Fitting a nanobody to a DUF4376 protein

A tryptophan near the end of the target chain marked the site, where a terminal loop lay beside a helix and a stretch of strands and turns. The target was a DUF4376 domain-containing protein from Vogesella sp. EB, and the binder was a nanobody. Every structure and binding effect described here was predicted by computer rather than measured.

Target sequence: MTRQQFGAARAAKLAELERDCSNAIIAGFASAALGNVHTYPAKDTDQQNLASSVLSSLMPNLPIDWATPFWCADENGNWAMRPHSATQIQQVGIDGKSAIIVAIQCKAVLEATMMAIDLYAPDATERLEAIKWPA

Starting nanobody: QVQLQESGGGVVGPGGSLRLACAFSGRIFIIVMVAWFRQTPGEERDFVAAIYMVSGSPSYGDFVEGRFTITRDNAKNTVNLQMNFLKPEDTADYYCAAVPLGRGLGRLAYWGQGTQVTVSS

Numbering runs sequentially along each chain, without an antibody scheme. At the start, the binder's CDR1 and CDR3 loops reached the target's helix and its tail around W133 and P134, while CDR2 lay between that helix and the target backbone at A30 and A32. Framework residue F47 covered the target loop from A32 to V37. Each round tested an edit on the best design so far, called the template.

The first round tested Y52R in CDR2. The tyrosine hydrogen-bonded to the backbone of target A30 and rested against A30, D95 and S98. Once Y52R was in the sequence, predicted affinity was far lower. The variant had no reliable placement on the target. Although target D95 offered an opposite charge, a long, charged side chain may have fitted poorly so close to the backbone.

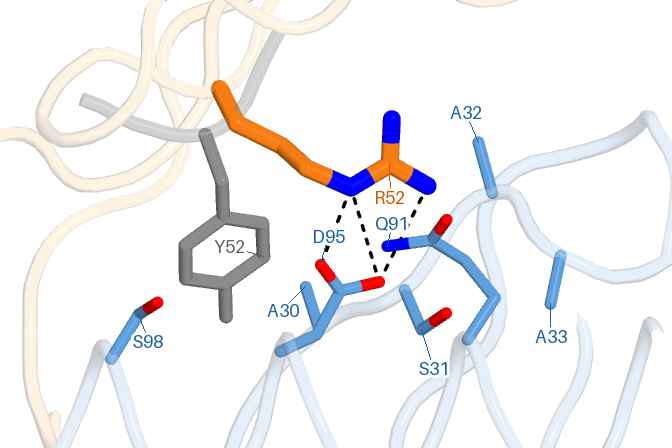
Y52R near target A30, D95 and S98, with the old side chain gray, the new one orange and target residues blue. Throughout, dashed lines are the polar contacts of just the one model drawn; the discussion ignores those that don't recur across predictions.

The next edit was G102N, at a CDR3 glycine with no steady target contact. The computed outcome was an improvement, and the variant became the template. The asparagine brushed target A24, P134 and A135, while binder S55 gained a hydrogen bond to target S98. Replacing a flexible glycine may have steadied the loop and helped seat the binder.

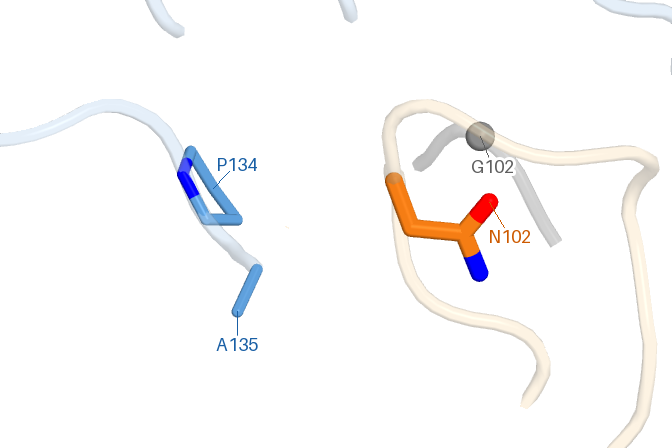
G102N beside target P134 and A135.

Round three tested S59M in CDR2, where serine touched target A32 and hydrogen-bonded to its backbone. In silico, affinity declined steeply relative to the template. No dependable binding arrangement emerged. Methionine lacks the hydroxyl and probably needed more room than this spot allowed.

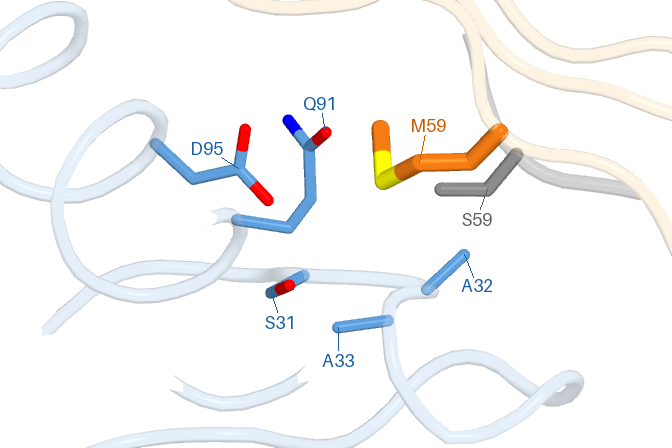
S59M near target S31, A32 and A33.

S57T altered a CDR2 serine that only grazed target Q91 and I94. The main finding was a weaker predicted interaction. Threonine settled against Q91, but the bond from binder S55 to target S98 disappeared, suggesting that the added methyl group had shifted the loop.

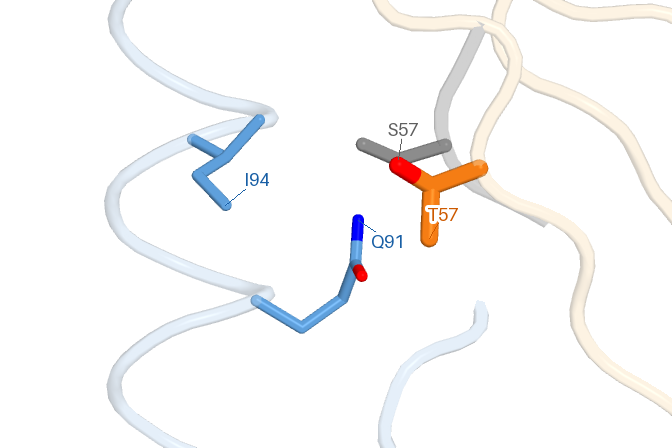
S57T beside target Q91 and I94.

Round five tested M33V in CDR1, where methionine lay against target V37. The edit was computed to be strongly unfavorable for binding, and the binder's position became uncertain. Valine is also hydrophobic, but was probably too short to span the same gap.

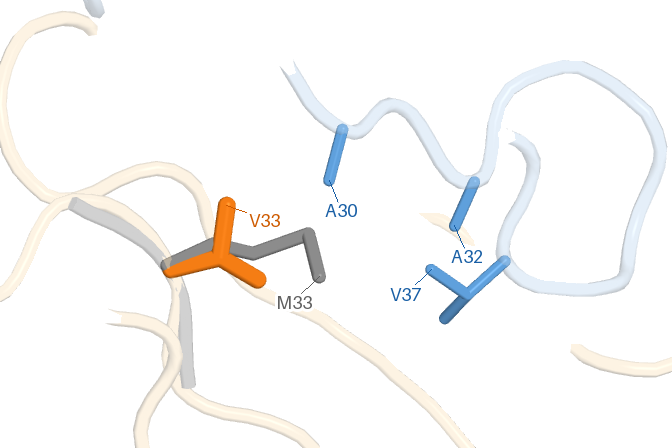
The M33V variant overlaid on the template's pose, near target A30, A32 and V37.

S57N returned to the serine at the fringe of target Q91 and I94. With this edit, the binder was expected to bind less avidly. Asparagine kept those faint contacts, but target S98 lost both its contact with binder V54 and its hydrogen bond to binder S55. Both larger replacements thus appeared to disturb the neighboring part of CDR2.

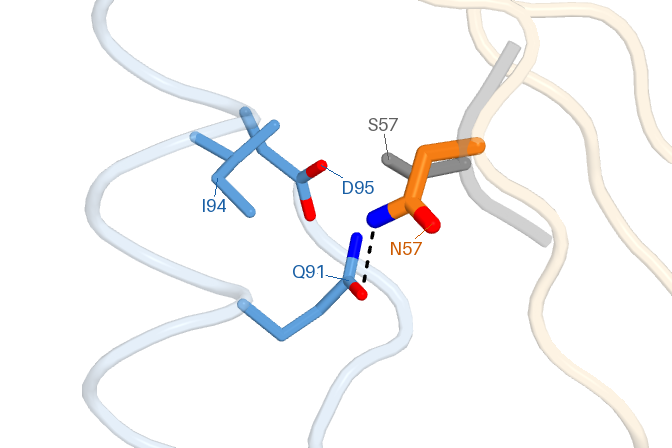
S57N near target Q91, I94 and D95.

Round seven tested L101E in CDR3. The leucine nestled among target V102, A103, C106 and W133. Once glutamate was in place, modelled affinity was much lower, and no convincing complex was found. Burying a carboxylate among these nonpolar residues would probably strip away its water without supplying a charged partner.

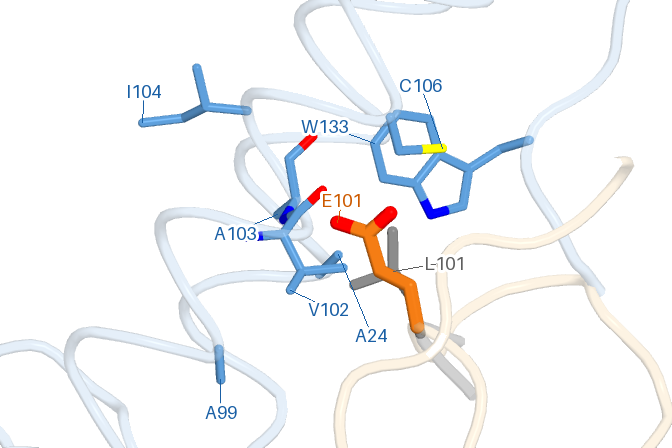
The L101E variant overlaid on the template's pose, near target V102, A103, C106 and W133.

The following edit was Y52W. In this template, the tyrosine bonded to the backbone of target A30 and touched A30, S31, D95 and S98. The predicted outcome was a large decline. The variant could not be placed with confidence, perhaps because the double ring was too bulky for the space between strand and helix.

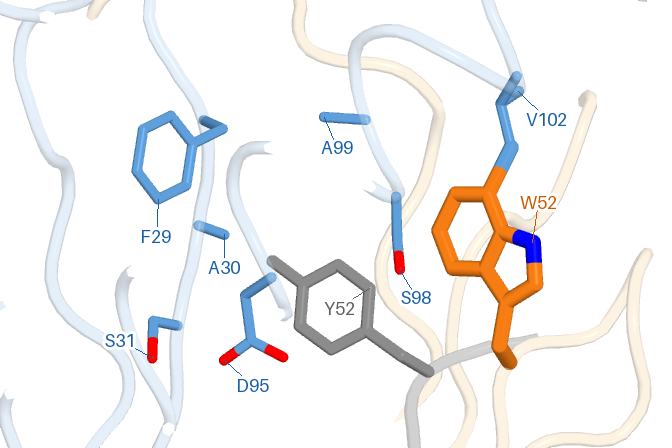
Y52W near target A30, S31, D95 and S98.

L101D again replaced the leucine lying against target V102, A103, C106 and W133. Computed affinity fell far below that of the template, with no trustworthy pose. Since two acids of different lengths had fared alike, charge in a hydrophobic pocket was the likely cause.

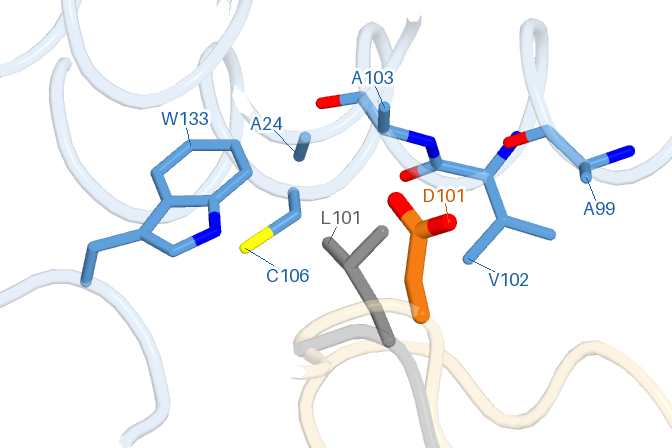
The L101D variant overlaid on the template's pose, near target V102, A103, C106 and W133.

Round ten tested L101V at the same leucine, between the target helix and W133. The edit strengthened the predicted interaction and joined G102N in the template. Valine kept the leucine's partners, although binder V99 lost contact with target A30, and binder L105 with target T39. The contacts alone did not explain the gain. A compact, less flexible hydrophobic side chain may simply have fitted more easily.

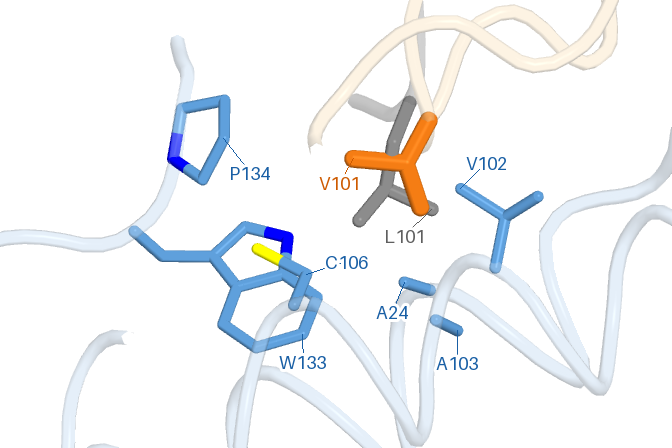
L101V among target V102, A103, C106 and W133.

F29L changed the CDR1 phenylalanine that lay across target C106, V109 and L110. It was predicted to be highly unfavorable for binding. The variant found no well-defined position, which suggested that this stretch of helix called for a broad, flat ring as well as hydrophobicity.

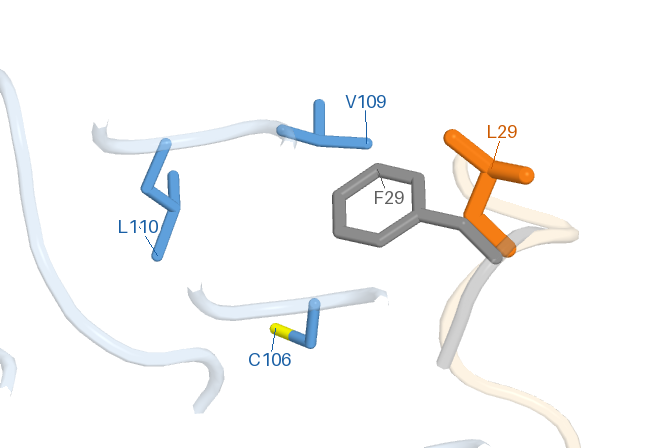
F29L beside target C106, V109 and L110.

Round twelve tested P58E, at a CDR2 proline that scarcely reached target Q91. With this edit, the binder was expected to bind about as before, so the template stayed unchanged. Glutamate made no lasting contact and probably faced solvent. Hydrogen bonds appeared from binder S57 to target Q91 and from binder S59 to the backbone of target A32, without a net benefit.

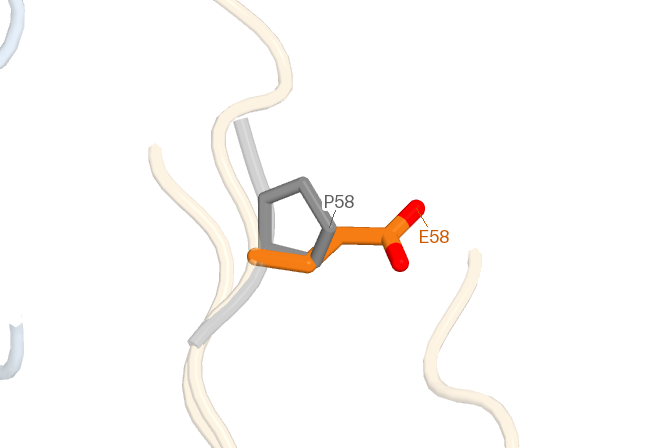
P58E, with no target residue close enough to be drawn.

F29R replaced the binder's ring over target C106, V109 and L110 with arginine. Once it was in the sequence, predicted affinity was far lower. The arginine left that patch and merely skimmed target V102, consistent with a charged side chain being a poor substitute on a nonpolar surface.

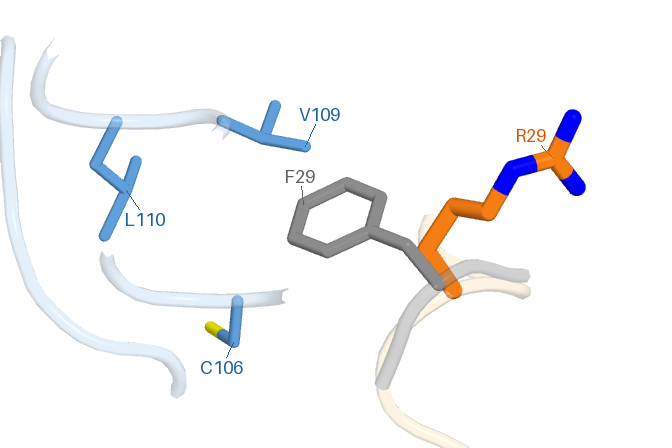
F29R near target C106, V109 and L110.

Y52R was then made again, now on the template carrying G102N/L101V. Here the tyrosine bonded to the backbone of target A30 and S31 and leaned on D95 and S98. The computed outcome was a sharp decline, again without a credible pose. The apparent mismatch of length or charge had survived the changes in CDR3.

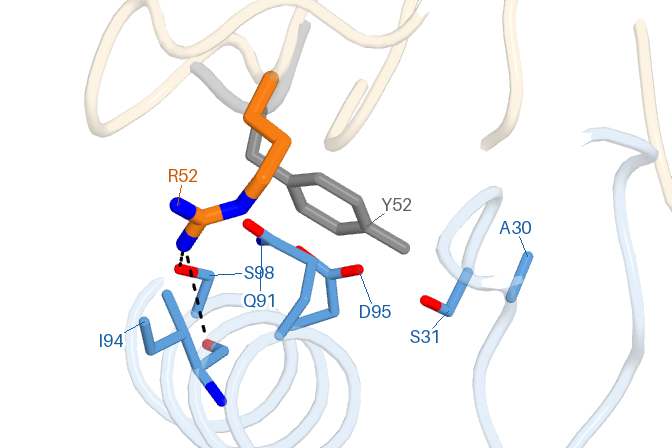
Y52R near target A30, S31, D95 and S98.

Round fifteen tested V32W in CDR1, where valine met target A99 and V102. In silico, the variant's affinity dropped far below the template's. Tryptophan kept those partners and also reached target F29 and A30, so lost contacts were not the explanation. The large ring may have crowded a space that valine already filled.

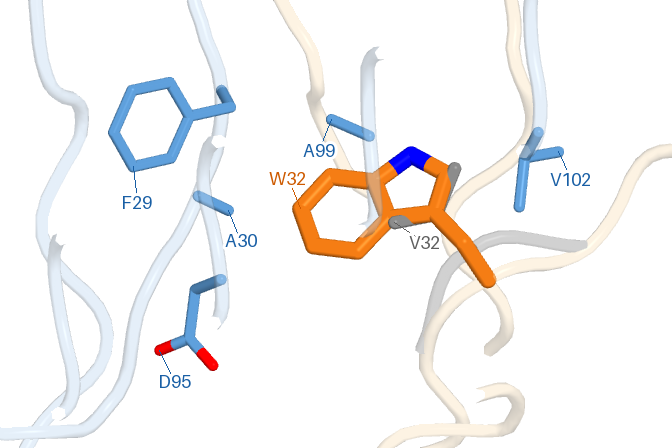
V32W among target F29, A30, A99 and V102.

F29V exchanged the binder's phenylalanine on target C106, V109 and L110 for valine. The central result was a greatly weakened predicted interaction, with the binding geometry left unresolved. Like leucine and arginine, valine presumably could not reproduce the aromatic face.

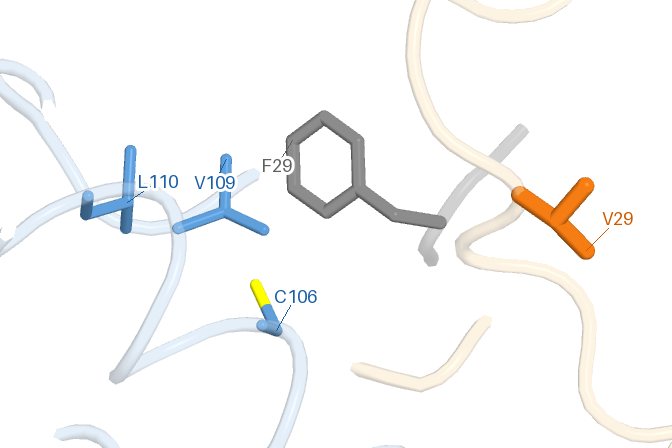
F29V beside target C106, V109 and L110.

Round seventeen tested Y52Q, at the tyrosine that bonded to the backbone of target A30 and S31 and touched D95 and S98. The edit was predicted to be favorable for binding and was kept. Glutamine retained the A30 bond and the D95 contact, while binder V99 regained target A30 and binder N102 settled against target A135. A slim, neutral amide apparently supplied the hydrogen bond without arginine's charge or tryptophan's bulk.

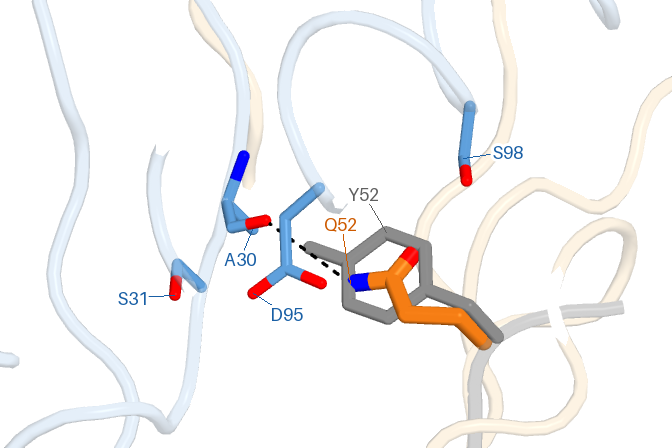
Y52Q near target A30, S31, D95 and S98.

The best design overall carried Y52Q/L101V/G102N and was predicted to bind far better than the starting nanobody. Its confidently modelled interface also included a salt bridge from binder R103 to target D20, contact between R103 and target W133, and a hydrogen bond from binder R27 to the backbone of target K132.

Final nanobody: QVQLQESGGGVVGPGGSLRLACAFSGRIFIIVMVAWFRQTPGEERDFVAAIQMVSGSPSYGDFVEGRFTITRDNAKNTVNLQMNFLKPEDTADYYCAAVPVNRGLGRLAYWGQGTQVTVSS

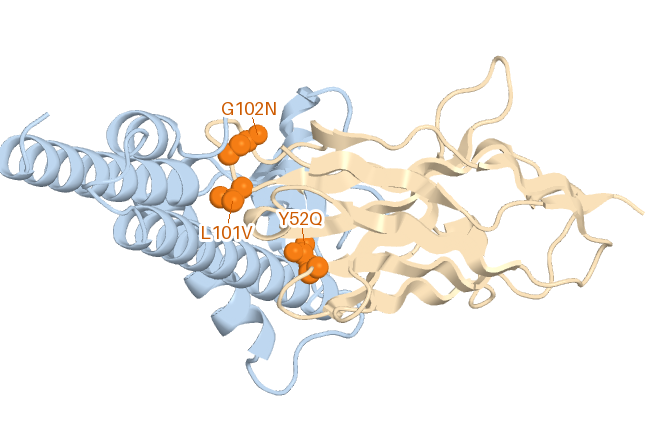
The final complex, with the target pale blue, the binder pale orange and the side chains changed by Y52Q/L101V/G102N as orange spheres.

Taken together, the predictions favored closely sized hydrophobic side chains on the binder: phenylalanine at 29 over target C106 and V109, a small valine at 32, a long methionine at 33 reaching target V37, and a compact valine at 101 beside target W133. Along the target backbone at A30 and A32, they favored neutral hydrogen-bonding partners, glutamine at binder position 52 and serine at 59. At the binder's edges, serine was preferred at 57 and asparagine over glycine at 102. Binder F47 and G106 also contributed contacts but were never varied. The predictions argued against acids at binder position 101, arginine or tryptophan at 52, added bulk at 32, 57 or 59, shortening at 33, and loss of the ring at 29.